# A helical minibinder against Roseateles RecX

The starting design was a 68-residue minibinder that laid its fourth helix against the regulatory protein RecX from Roseateles.

Target sequence: MARAPLSLKARAIGLLAQREQSRAELRRKLLRIEQQQRARRAEADRAGGESSATAVEDAPESTDKVIEALLDSLTADGYLDENRFVESRVHVRASRFGAQRIQQELAQHGLKLDAEQQAALRATELDRAREVWLRRFGAEPSRDVTEQARQSRFLLARGFAPDLVRRLLKA

Starting design: SSEKFLMLKKEFLKWAKENGILKEGNEEGIKAVKDFLEKMSKQKPSRIENMEIDEFIAHYYYFLRMKR

Predicted complex (target, then binder):
């Protein structure tokens, strides 16, 4: 007997089993999953020769309400936790990016760093920038203005504060 | 109810065997399965009663991530 498709809830928990998710990110994934399931049902109906004139697609608002209720339930049960998401993302990104880049990424999820998180990132940002710089350029100081400009552009693109980049490259 | 949990446990263990998790020598995997089933046995019946095997397995994968 063919296996039944995974429920939307099982799919959501499975995604959360892979890593932390933001609510916005999980919502987008669940919408895509539901749309794909609708397309498969419609294709199976055509392939089976069944012409369903009564195949009333659920209204987009009805689907949104189901997904929001699921997201609320997962939040209440502790599976979906945006504080853990922020902490996990900062942990992963901080070794490679400055605070500005991390804040921009979180803003794409509708999230912000709190004051404590911002202070912690600022307190370590010069050291983190130095580690990125050493890893990329090998700790050879350069008096060549062109090379200094290249290294500055690289570090600024990673989101490190301009004042810290200037201090790092002059040391 | 405990009857629903026992049914899910039976189905889950069959799934775990088919997926090689319970094979001889996989001591960490076998222990993780035991720990997971212990955790699930303590869940409120209301959380289990309408659960199907696909959701039960998803909880197992979530358990593994949080254990790490």
């Amino acid at each position: 007997m063919a296996r039944a498709p995974l429920s939307l809830k099982a799919r959501a928990i499975g995604l959360l089993a892979q890593r932390e998710q933001s609510r916005a990110e999980l919502r987008r994934k669940l919408l895509r999953i539901e749309q794909q399931q609708r397309a498969r049902r419609a294709e199976a109906d055509r392939a089976g020769g069944e012409s369903s004139a009564t195949a009333v697609e659920d209204a987009p608002e009805s689907t949104d309400k189901v997904i929001e209720a699921l997201l609320d339930s997962l939040t209440a049960d502790g599976y979906l936790d945006e504080n853990r998401f922020v902490e996990s993302r900062v942990h992963v990104r901080a070794s490679r990016f400055g605070a500005q880049r991390i804040q921009q990424e979180l803003a794409q999820h509708g999230l912000k760093l709190d004051a404590e998180q911002q202070a912690a990132l600022r307190a370590t940002e010069l050291d983190r920038a130095r580690e990125v710089w050493l890893r990329r350029f090998g700790a050879e100081p350069s008096r060549d203005v062109t090379e200094q400009a290249r290294q500055s552009r690289f570090l600024l693109a990673r989101g490190f504060a301009p004042d810290l980049v200037r201090r790092l490259l002059k040391a | 109810s405990s009857e629903k949990f026992l049914m899910l446990k039976k189905e889950f263990l069959k799934w775990a065997k088919e997926n090689g998790i319970l094979k001889e020598g996989n001591e960490e995997g076998i222990k993780a399965v035991k720990d997971f089933l212990e955790k699930m046995s303590k869940q409120k019946p209301s959380r289990i009663e309408n659960m199907e095997i696909d959701e039960f397995i998803a909880h197992y994968y979530y358990f593994l991530r949080m254990k790490r």

Along that helix, the binder's Asp54 lay against the target's Leu6 and Ala10 and hydrogen-bonded to its Ser7, while Glu55 formed a salt bridge with the target's Lys9. The binder's Ala58, His59 and Tyr62 covered a largely hydrophobic surface made of RecX's Ala10, Ile13, Leu16, Ala17 and Tyr79. Its Arg65 reached the target loop bearing Glu20 and, from helix 3, its Arg47 paired with the target's Asp77.

Each new design carried script-chosen swaps made on the best design so far, called the parent. All structures and changes in binding described here were computed predictions, and none was measured.

## The aromatic seat and the Asp77 bridge

The Y62L swap seemed, in the prediction, to hurt binding badly. The binder's Tyr62 had rested its ring on the target's Leu16, Ala17 and Tyr79 and hydrogen-bonded to its Arg84. Leucine is hydrophobic too, but lacks both the flat ring and the hydroxyl, and with it the binder could not be placed reliably. Hydrophobicity alone appeared insufficient, and the parent stayed.

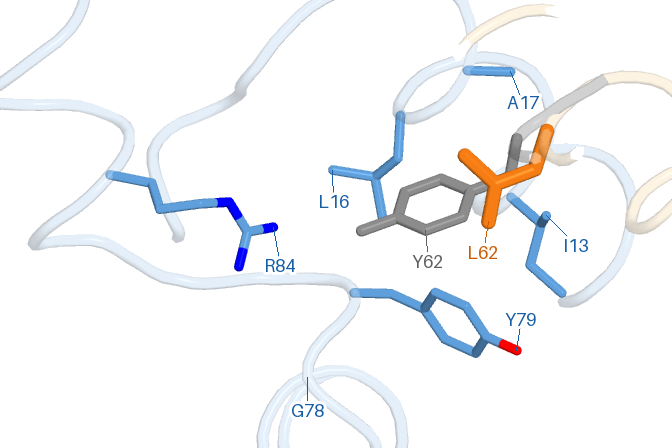
Y62L is shown near the target's Leu16, Ala17, Tyr79 and Arg84, with the old side chain gray, the new one orange and target residues blue. These views use one predicted model apiece and draw its polar contacts as dashes; some don't hold up in repeat predictions, and the text doesn't count them.

The predicted consequence of Y62N was greatly weakened binding. Asparagine can form hydrogen bonds, but was probably too short to reach the target's Arg84 and too polar for the surface the ring had covered. No dependable arrangement of the complex emerged, and the swap was dropped.

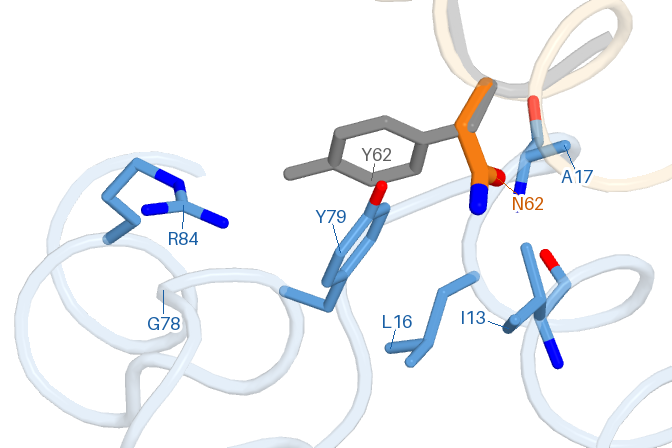
Y62N is laid onto the parent's pose, near the target's Leu16, Ala17, Tyr79 and Arg84.

The computed binding outcome for R47K with Y61F, relative to the parent, was a gain. Lysine kept the salt bridge to the target's Asp77, and Phe61 on helix 4 only grazed the target's Ala17, as tyrosine had. Elsewhere, the binder's Met66 came to rest against the target's Arg84. Neither swap could be credited alone, and both passed into the new parent.

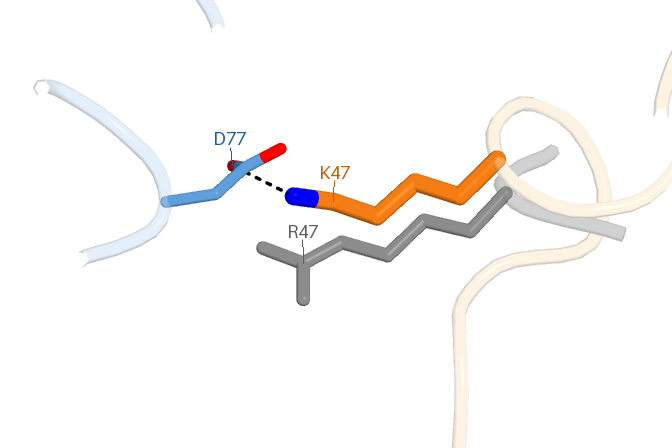
R47K is shown beside the target's Asp77.

The model indicated that S1M with Y62F weakened the interface. The binder's first residue, in a loop, had no lasting contact in either form. Phe62 preserved the ring's packing but lost the parent's hydrogen bonds to the target's Arg84 and Gly78 backbone. The missing hydroxyl was the likelier cause, although the swaps were not separated, and neither was kept.

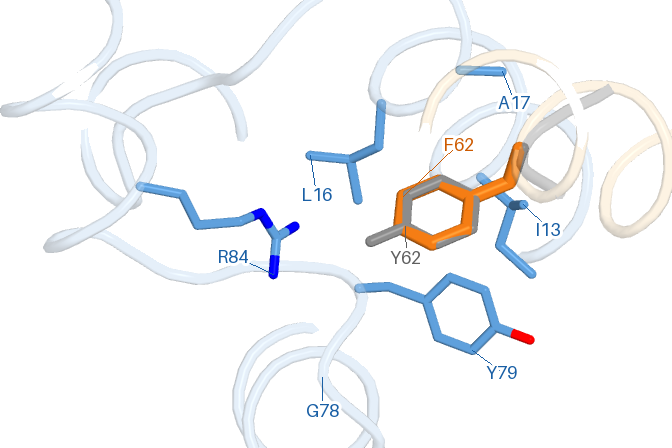
Y62F is shown among the target's Leu16, Ala17, Gly78, Tyr79 and Arg84.

Here K47D lowered predicted binding. The helix 3 salt bridge to the target's Asp77 vanished, and the new aspartate found no steady partner. A short acidic side chain would be expected to avoid another carboxylate, and the parent kept its lysine.

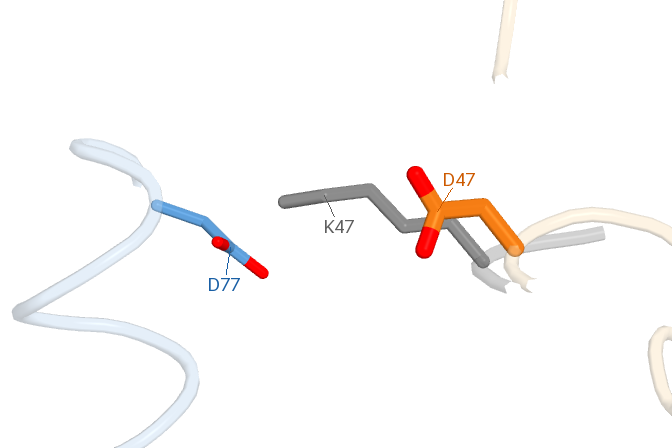
K47D is shown with the target's Asp77.

The K47I swap seemed to do severe harm to modelled binding. Isoleucine could not pair with the target's Asp77, and a new hydrogen bond from the binder's Arg65 to the target's Ala17 backbone did not compensate. The design was discarded. It again suggested a need for positive charge, though the contacts did not explain why isoleucine fared worse than aspartate.

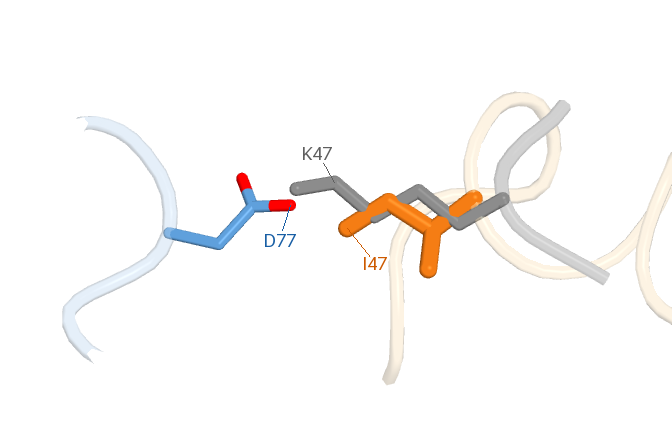
K47I is shown opposite the target's Asp77.

## The face from Lys9 to Ala17 of RecX

The computed consequence of K47R with E55D was much weaker binding. In the parent, Glu55 had lain against the target's Lys9 and Ile13 and bridged to that lysine; the variant had no trustworthy placement. Since arginine at position 47 had reached the target's Asp77 in the starting design, suspicion fell on the shorter reach of aspartate, without proof. Both swaps were left behind.

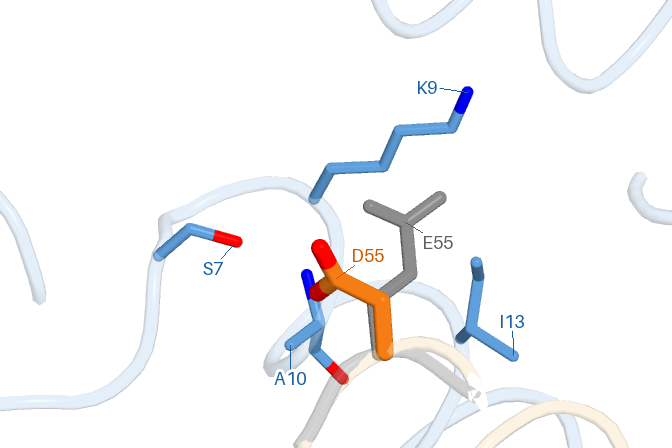
E55D is laid onto the parent's pose, near the target's Ser7, Lys9, Ala10 and Ile13.

Against the parent, the predicted outcome for A58I was a heavy loss. The binder's Ala58 had set its methyl group against the target's Ile13. A bulkier, branched side chain plausibly held the helices apart, although the complex was too uncertain to show this. Alanine remained.

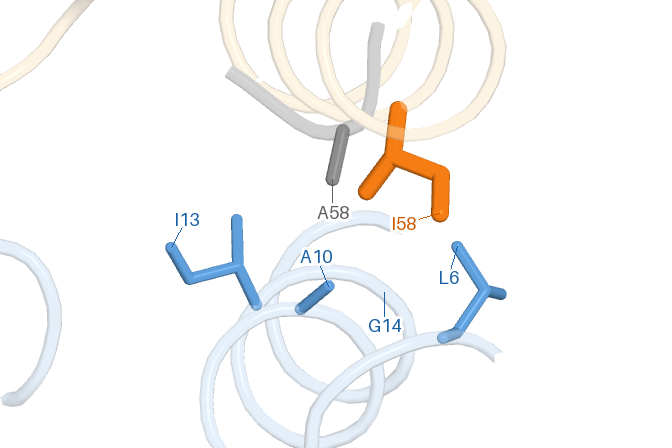
A58I is shown among the target's Leu6, Ala10, Ile13 and Gly14.

According to the model, E55K weakened the interface drastically. It replaced the acidic partner of the target's Lys9 with another positive charge, presumably turning attraction into repulsion. The binder settled into no convincing position, and the parent stood.

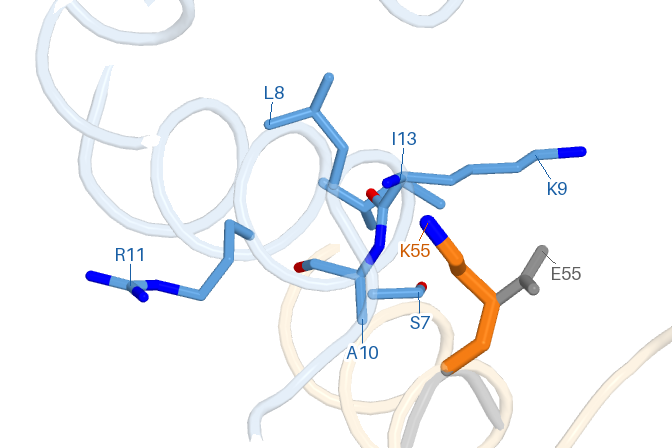
E55K is laid onto the parent's pose, near the target's Lys9, Ala10, Arg11 and Ile13.

Here F61L raised predicted binding. Leucine, like phenylalanine before it, only brushed the target's Ala17, so the contacts left the gain unexplained. Its smaller size or stronger preference for helices may have suited this margin of helix 4. This design became the parent.

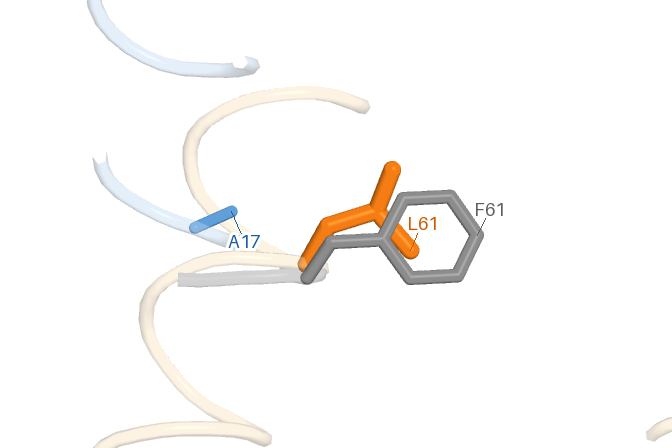
F61L is shown beside the target's Ala17.

## The Glu20 and Arg84 rim, and sites beyond it

The M66R swap appeared to hurt computed binding greatly. Near the end of helix 4, methionine had leaned on the target's Arg84. Arginine kept that contact and gained a salt bridge to the target's Glu20, but brought its own positive charge close to Arg84. The repulsion may have outweighed the new pairing, and methionine was retained.

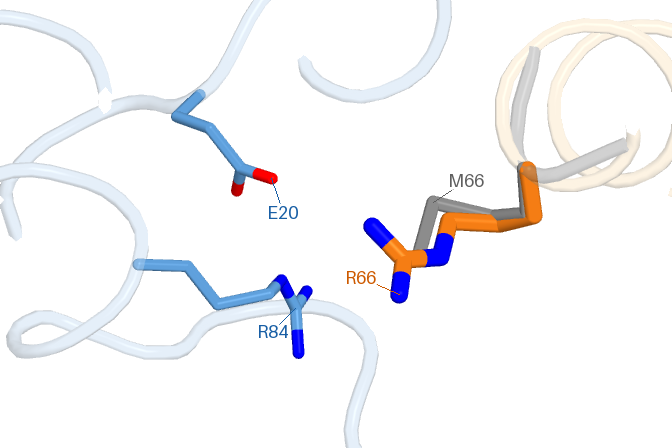
M66R is shown with the target's Glu20 and Arg84.

The expected consequence of G29A was essentially preserved binding. This position lay in the binder's helix 2, where neither glycine nor alanine made a persistent contact with RecX. The added methyl group brought no evident advantage, and the parent was unchanged.

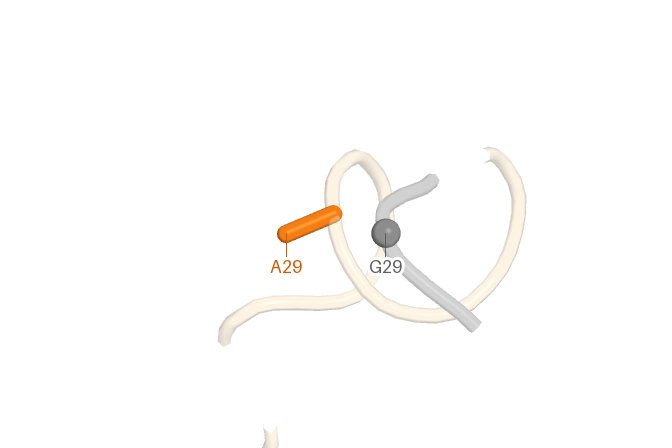
G29A is shown with no target residue close enough to draw.

The modelled outcome for E55K with R65Y, compared with the parent, was a large loss. The binder's Arg65 had stretched along the target from Ala17 to Glu20, bridging to Glu20 and hydrogen-bonding to the Leu16 backbone. Tyrosine could not supply that charge, and no reliable complex was found. Because E55K had already been very damaging alone, this rejected design said little about the tyrosine.

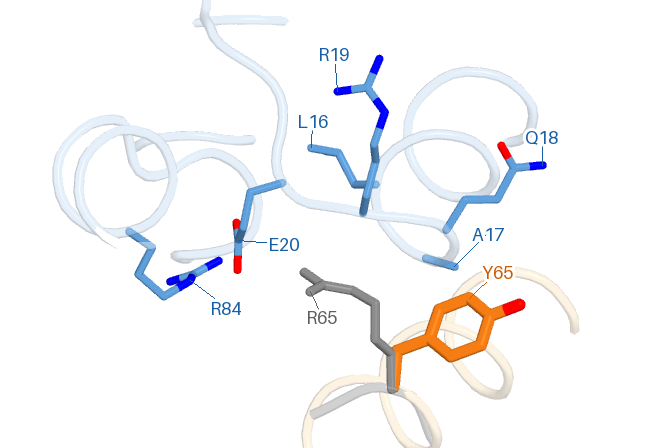
R65Y is laid onto the parent's pose, near the target's Leu16 through Glu20 and Arg84.

The model had M66K weakening the interface sharply. Lysine bridged to the target's Glu20, but gave up the packing against its Arg84 while placing a like charge nearby. The binder's Tyr62 also lost its hydrogen bond to the target's Gly78 backbone, though Asp54 gained one to the target's Ser7. As with arginine, the result suggested that a neutral side chain suited this spot better, and Met66 stayed.

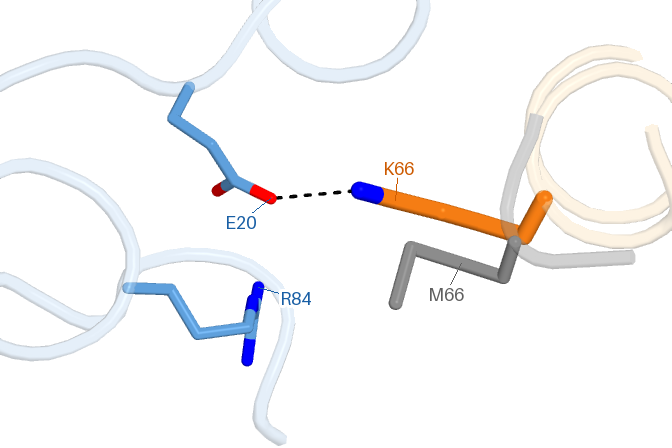
M66K is shown with the target's Glu20 and Arg84.

## The Ile13 and Tyr79 patch of RecX

Here H59K raised computed binding. Lysine, on helix 4, kept histidine's contacts with the target's Ile13 and Tyr79, yet lost the hydrogen bond to Tyr79 and came near the like charge of the target's Lys9. Its flexible hydrocarbon stem may have fitted the patch better, but the contacts did not account for the improvement. The design became the parent.

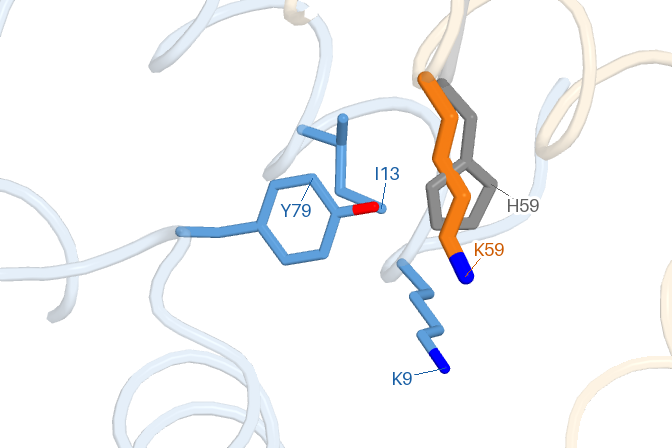
H59K is shown among the target's Lys9, Ile13 and Tyr79.

The combination of K59V and R65L seemed to damage predicted binding severely. Valine touched the target's Tyr79 but no longer its Ile13. Leucine retained only the contact with the target's Ala17, losing the Glu20 bridge and the Leu16 backbone hydrogen bond. Neighboring binder residues found some new packing, but Glu55 lost its bridge to the target's Lys9, Tyr62 its bond to the target's Gly78, and Met66 its contact with the target's Arg84. The shorter side chains apparently shifted the whole interface, though their shares could not be separated. Neither was adopted.

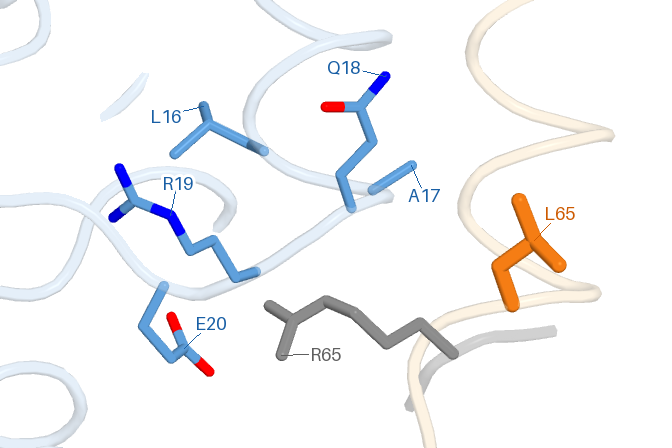
R65L is shown alongside the target's Leu16 through Glu20.

## The interface as a whole

The best design was the one produced by H59K. It differed from the start by R47K, H59K and Y61L, and was predicted to bind far better, with a confidently modelled interface.

Final design: SSEKFLMLKKEFLKWAKENGILKEGNEEGIKAVKDFLEKMSKQKPSKIENMEIDEFIAKYLYFLRMKR

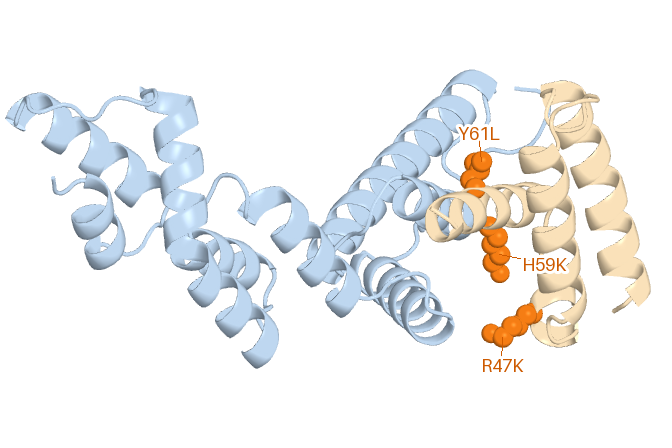
The final complex is shown with the target pale blue, the binder pale orange and the side chains that differ from the start as orange spheres.

The predictions favored an interface carried by helix 4 and supported by a positive side chain at binder position 47, facing the target's Asp77. They preferred glutamate at 55 for the target's Lys9, a small alanine at 58, lysine at 59 across the target's Ile13 and Tyr79, and leucine at the marginal position 61. Position 62 did best with tyrosine, which offered both a ring and a hydroxyl, and position 66 with neutral methionine. The binder's Asp54 and Arg65 held the target's backbone at opposite ends of the site, although the former was never varied and the latter never alone.

The predictions disfavored removing the positive charge at 47, reversing or probably shortening the acid at 55, adding bulk at 58, replacing the tyrosine at 62, and putting a positive charge at 66 beside the target's Arg84, even when that charge gained a salt bridge.